Mutations in a minibinder against a DUF4406 domain-containing protein

The target is a DUF4406 domain-containing protein from Eubacteriales. Its site combines an acid-rich helix, loops bearing hydrophobic side chains, and arginines near the C terminus.

Target sequence: MKLVYICSRYRADATHTVEEAVDSALYACSVAISKGYAPIAPHLYLPRCLDDNEPAERAAGTAAGLAFLAVCDEVWQWGKTITEGMAAELARAKELGIPIKVYNTLGIPYEQWNSVKLANDPAYIAECRKAGREL

Starting 83-residue minibinder: QQSKEEKIEKLIKLLEIYIILVKAVLEIMKKVKEEEKKLEEEKSSYEEYIKYRKNKQELVSMSMVLTELYEDMMDEVFEILNQ

Predicted complex (target, then binder):
Amino acid sequence: MKLVYICSRYRADATHTVEEAVDSALYACSVAISKGYAPIAPHLYLPRCLDDNEPAERAAGTAAGLAFLAVCDEVWQWGKTITEGMAAELARAKELGIPIKVYNTLGIPYEQWNSVKLANDPAYIAECRKAGREL
Amino acid sequence: QQSKEEKIEKLIKLLEIYIILVKAVLEIMKKVKEEEKKLEEEKSSYEEYIKYRKNKQELVSMSMVLTELYEDMMDEVFEILNQ
């Protein structure tokens, strides 16, 4: 079974809460399971036992996440917006030669995700949701 | 680069897709709101709680795609107005 590192946002911003970031990461994990991967998403639990406002604890959490990433077969970038924490993870994956796949938050690959394709196929969203659940 | 007319045509097509996705979001949102009400009343079984959690995760994931589409459409509007 392949291991996949879920690289997604955690902190709240103007458009999304921490709870929504957690729900998105959990959805990514469910997609990974449906595709036969074992998902690793340390940002689902490390912030619950670390103080992200303490620089030493933030650094330790980042190091622990990167240690998990280093043993994964793939990294999935979940969403097009790259936060500071995601940038460190993606840079480490590139350094180690670990493949990075980029998905939107519904699990549709961005190379297949484009506004022209969506505009020309109104049923495309429904088919992508169906395919993502079945795979 | 694309003409202003070509960008407007692209924007109209994006709006059609956005409406389809909004309708799908509204359907699952109605389901999630009913599930939340039952949870608040402490009447949900464990199986019903799991279904709610999965529906909520899907709702959030679809809502984030809507936000991305909205931002893409606003970028296109900005380019049209400044061309």
């Amino acid at each position: 079974m392949k291991l996949v590192y879920i690289c997604s946002r955690y902190r709240a911003d103007a458009t999304h809460t921490v709870e929504e970031a957690v729900d998105s990461a959990l959805y990514a994990c469910s997609v990974a399971i449906s595709k036969g991967y074992a998902p690793i998403a340390p940002h689902l639990y490390l912030p619950r036992c670390l103080d992200d406002n303490e620089p030493a604890e933030r650094a330790a959490g980042t190091a622990a996440g990167l240690a998990f990433l280093a043993v994964c077969d793939e990294v999935w970038q979940w969403g097009k917006t790259i936060t500071e924490g995601m940038a460190a993870e993606l840079a480490r994956a590139k350094e180690l030669g670990i493949p990075i796949k980029v998905y939107n938050t519904l699990g549709i690959p961005y190379e297949q995700w484009n506004s022209v394709k969506l505009a020309n196929d109104p049923a495309y969203i429904a088919e992508c949701r169906k395919a993502g659940r079945e795979l | 680069q694309q003409s202003k007319e070509e960008k407007i045509e692209k924007l109209i097509k994006l709006l059609e897709i956005y409406i389809i996705l909004v309708k799908a979001v509204l359907e699952i949102m109605k389901k999630v709101k009913e599930e939340e009400k039952k949870l608040e009343e402490e009447k949900s079984s464990y199986e019903e709680y799991i279904k709610y959690r999965k529906n909520k995760q899907e709702l959030v994931s679809m809502s984030m795609v809507l936000t991305e589409l909205y931002e893409d459409m606003m970028d296109e509007v900005f380019e049209i107005l400044n061309q």

Binder helix 2 supplies most of the starting interface, while helix 1 rests against target L118, P122 and I125. All structures and binding changes here are computational predictions, not observations. Each round mutates the parent, the best design so far. Mutated residues are the binder's, and the partners they contact are the target's.

Round 1 makes K13D/S63K. K13 grazes target A119, and S63 has no steady partner. Following these mutations, the target is predicted to be bound better, and the variant becomes the parent. D13 lies against S115 and V116, while K63 forms a salt bridge with E20. Lysine plausibly suits the acidic helix, though either mutation could be responsible.

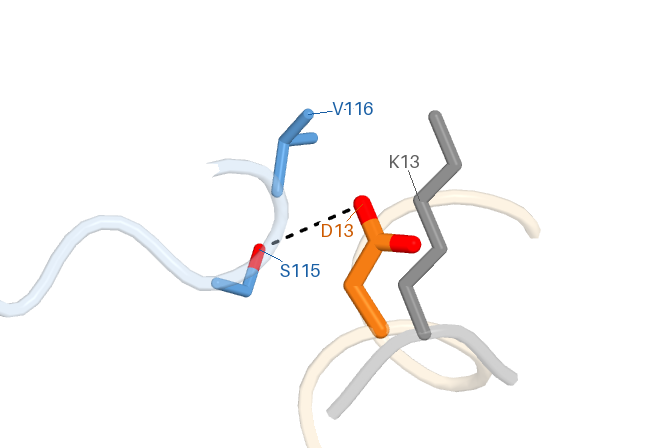
K13D beside target S115 and V116, with the old side chain gray, the new one orange and target residues blue. Here and below, any dashes link polar atoms that lie close in one sampled model; only those that persist from model to model count as bonds in the text.

Round 2 makes Q57H/T67S. Q57 touches target D23 and L26, and T67 touches T15 and H16. The variant is predicted to be a worse binder than the parent. H57 adds Y27, but S67 only brushes T15, so threonine's methyl group may provide useful packing.

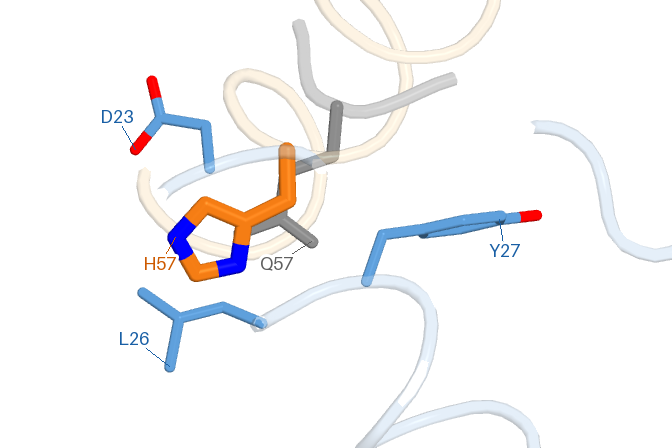
Q57H with target D23, L26 and Y27.

Round 3 makes E58F/S61G. Both original residues touch target Y27; E58 also pairs with R129, and the S61 backbone hydrogen-bonds to T105. Where these mutations are made, modelled affinity slips. F58 reaches Y27, L106 and A131 but cannot form a salt bridge, and G61 keeps only the backbone bond. Lost charge pairing or glycine's weak helix preference could explain this.

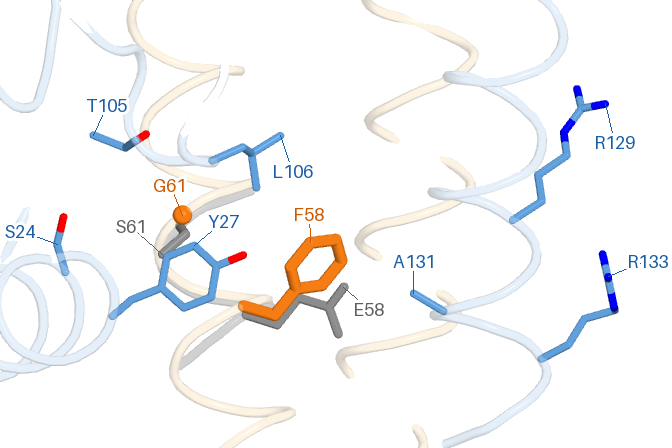
E58F/S61G with target Y27, T105, L106, R129 and A131.

Round 4 makes E27Q/L69F. Binder E27 lacks a steady contact, and L69 rests on target W113. Predicted binding is impaired. Q27 skims G132, R133 and L135, while F69 meets S115 instead of W113. The binder shifts and its E68 loses a hydrogen bond to target Y110, perhaps because the ring fits leucine's place poorly.

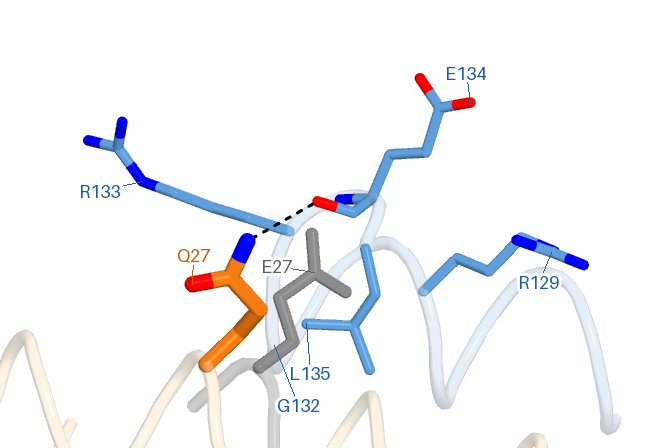
E27Q with target G132, R133 and L135.

Round 5 makes L14I/E58D. L14 has no lasting contact, while E58 touches target Y27 and pairs with R129. Afterward, the target is expected to be bound less well than by the parent. I14 remains unengaged. D58 pairs with both R129 and R133 but leaves Y27, suggesting that glutamate's reach matters alongside its charge.

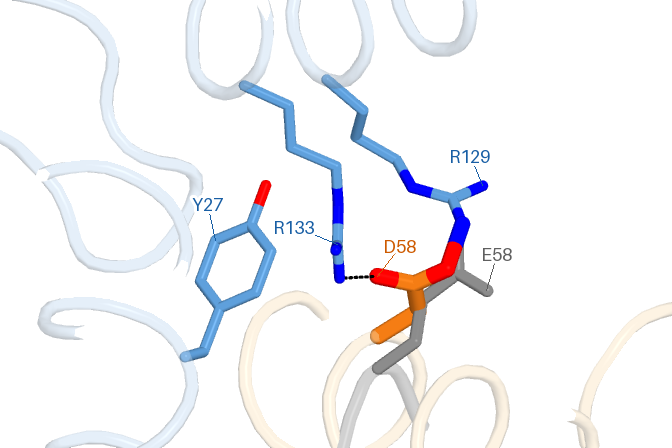
E58D with target Y27, R129 and R133.

Round 6 makes E16Q/Q57L. Binder E16 grazes target A119, and Q57 lies against D23 and L26. The variant is modelled as about as good a binder as the parent, which is retained. Q16 has no steady partner, and L57 keeps glutamine's contacts while adding Y27. Elsewhere, a new salt bridge from binder K56 to target E19 may offset packing lost by binder E58 and M64.

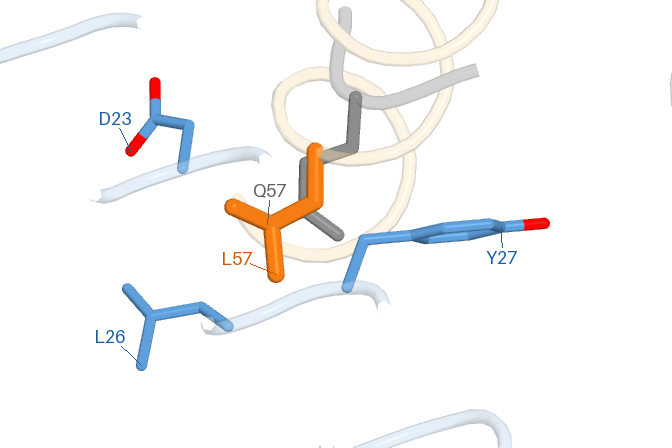
Q57L with target D23, L26 and Y27.

Round 7 makes M64N/L69F. M64 nestles among target H16, E20, S24 and T105, and L69 touches W113. With these mutations, computed affinity falls. The binder shifts, N64 hydrogen-bonds to H16 and otherwise touches only T105, and F69 again trades W113 for S115. Asparagine probably fills methionine's space poorly, although L69F may share the cost.

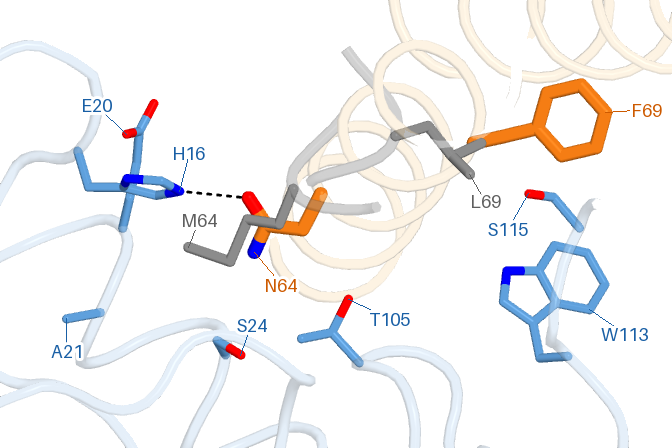
M64N/L69F with target H16, T105, W113 and S115.

Round 8 makes N55T/M62A. N55 has no stable partner, and M62 lies on target L106 and R129. Binding is predicted to be impaired. T55 stays unengaged, A62 scarcely reaches L106, and the binder repositions. The lost hydrophobic bulk is the likelier cause.

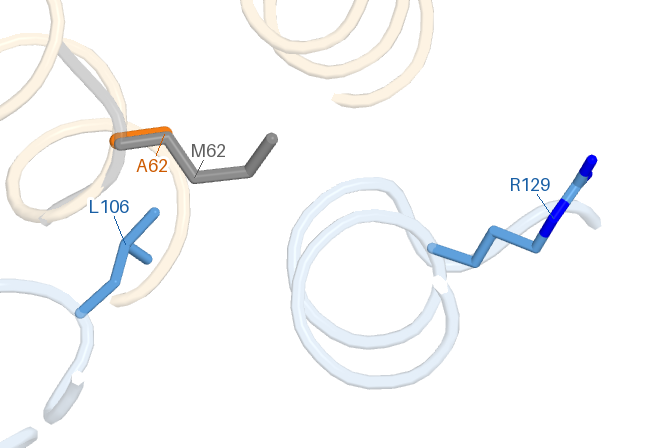
M62A with target L106 and R129.

Round 9 makes V60H/S61W. V60 touches target E20 and D23, while S61 touches Y27 and bonds to T105. Following this change, the target is predicted to be bound far worse. H60 meets D23, S24 and Y27; W61 hydrogen-bonds to Y27 and reaches L106, C128 and R129. However, the binder moves, and its K56 and Q57 both lose target D23. Large rings here probably displace helix 2.

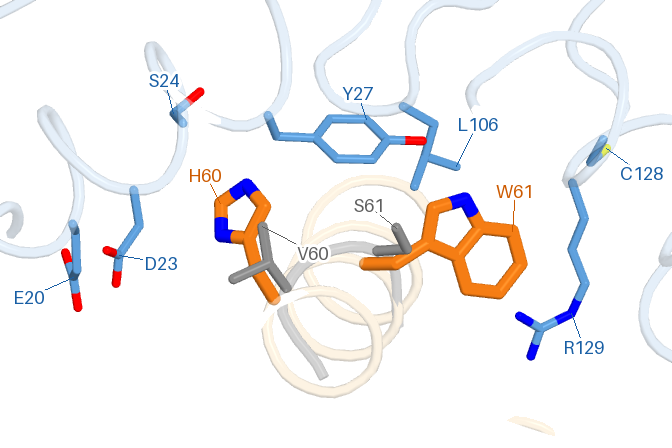
V60H/S61W with target D23, S24, Y27, L106 and R129.

Round 10 makes I17N/V60A. I17 lies against target W113, S115 and L118, and V60 against E20 and D23. The variant is a far better predicted binder and becomes the parent. N17 still touches L118 and hydrogen-bonds to the backbone of V116 and L118. A60 keeps valine's partners, and binder K54 gains a backbone hydrogen bond to target R133. The amide may satisfy exposed backbone groups while alanine lets helix 2 settle, but their contributions are not separated.

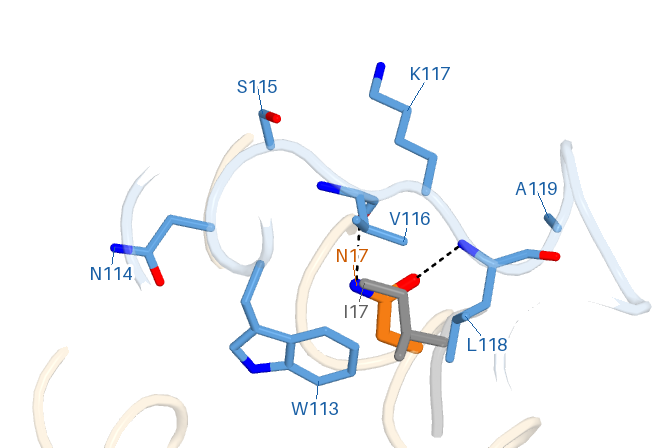
I17N with target W113, S115, V116 and L118.

Round 11 makes E58D/S61G. In the new parent, E58 touches target Y27 and pairs with R129 and R133, while S61 hydrogen-bonds to S24 and T105. Where both are replaced, predicted affinity drops sharply. D58 retains only the R133 salt bridge, and G61 only its backbone bond to T105. Shortening the acid and removing the hydroxyl probably weaken a shared polar network.

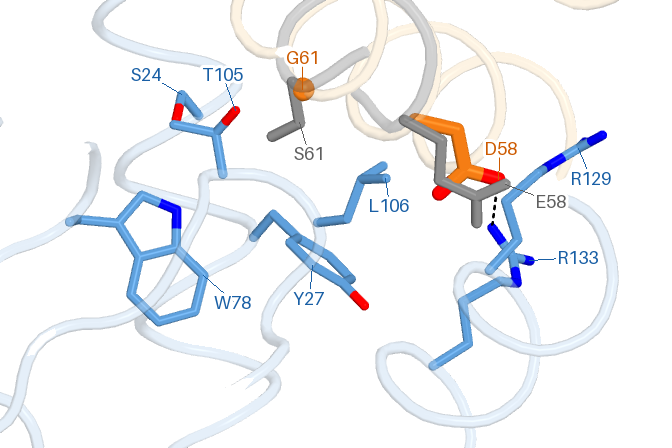
E58D/S61G with target S24, Y27, T105, R129 and R133.

Round 12 makes N17L/I28Y. N17 bonds to the target backbone at V116 and L118, and I28 grazes R129. Modelled binding is impaired. L17 touches W113 and A119, and Y28 rests on R129. This packing apparently cannot replace the hydrogen bonds, which a leucine side chain cannot make.

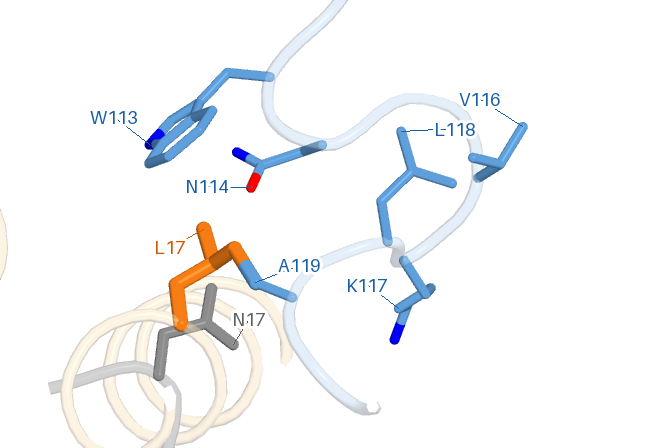
N17L with target W113, V116, L118 and A119.

Round 13 makes A60I/M64Q. A60 touches target E20 and D23, and M64 sits among R9, H16, E20, A21, S24 and T105. After these mutations, the target is expected to be bound far worse. I60 gains no partners, and Q64 hydrogen-bonds to S24 but otherwise keeps only T105. Crowding at 60 and lost nonpolar packing at 64 would both fit earlier rounds.

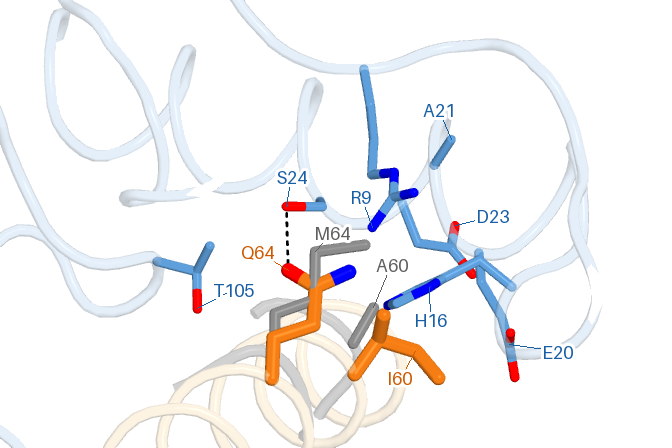
A60I/M64Q with target H16, E20, D23, S24 and T105.

Round 14 makes I20V/Q57N. Binder I20 touches target L118 and A119; Q57 touches D23 and L26 and hydrogen-bonds to R133. The variant is computed to be a worse binder than the parent. V20 loses A119, and N57 adds Y27 but loses R133. Either side chain may be too short.

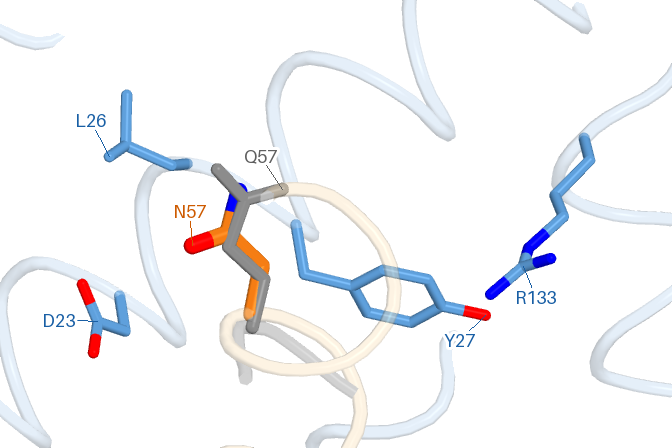
Q57N with target D23, L26, Y27 and R133.

Round 15 makes K56R/E58W. K56 pairs with target E19 and D23, while E58 pairs with R129 and R133 and touches Y27. With this change, predicted affinity declines. R56 keeps only D23, and W58 lies against Y27, L106 and A131. As with phenylalanine, aromatic packing seems a poor exchange for charge pairing.

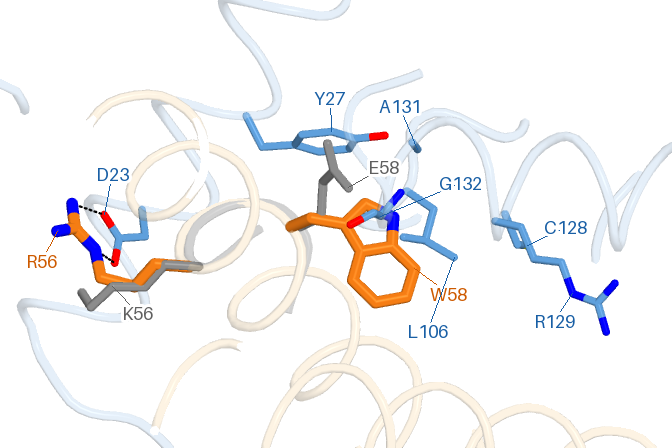
K56R/E58W with target D23, Y27, L106, R129 and A131.

Round 16 makes N17A/L69V. N17 bonds to the backbone of target V116 and L118, and L69 rests on W113. Predicted binding is weakened. A17 touches L118 without hydrogen bonds, and V69 leaves W113 and merely brushes S115. Either loss could account for the result.

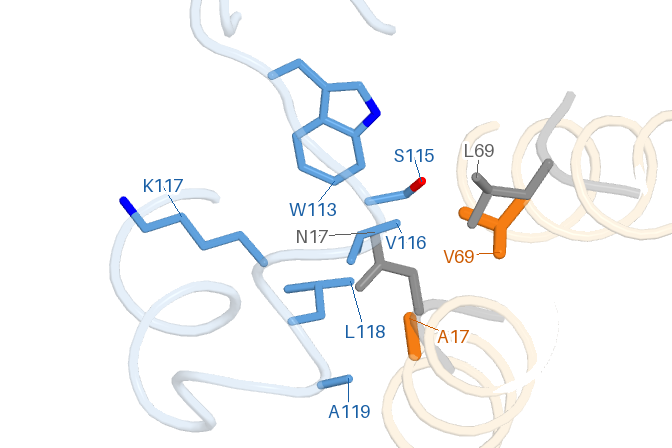
N17A/L69V with target W113, S115, V116 and L118.

The best design is the round 10 variant, K13D/I17N/V60A/S63K, predicted to bind far better than the start through a confidently modelled interface.

Final sequence: QQSKEEKIEKLIDLLENYIILVKAVLEIMKKVKEEEKKLEEEKSSYEEYIKYRKNKQELASMKMVLTELYEDMMDEVFEILNQ

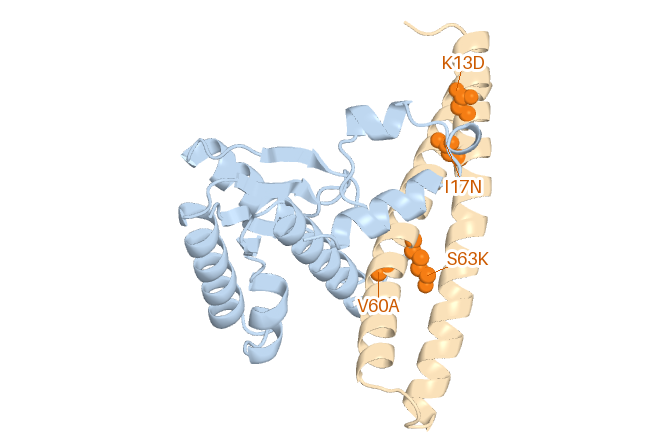
The final complex, with the target pale blue, the binder pale orange and side chains that differ from the start as orange spheres.

Because mutations came in pairs, individual preferences are inferences. Along binder helix 2, the predictions favor complementary charges: lysines at 56 and 63 facing target E19, D23 and E20, and glutamate at 58 reaching R129 and R133. They favor small residues at the center, with alanine at 60 and a serine at 61 that bonds to target S24 and T105. Nonpolar packing comes from binder M62 and V65 on target L106, M64 between target H16 and T105, and L69 on target W113. On helix 1, they favor asparagine at 17 to engage the target backbone. They disfavor bulk at 60, glycine or tryptophan at 61, an aromatic or shorter acid at 58, truncation at 62, polar amides at 64, and phenylalanine or valine at 69.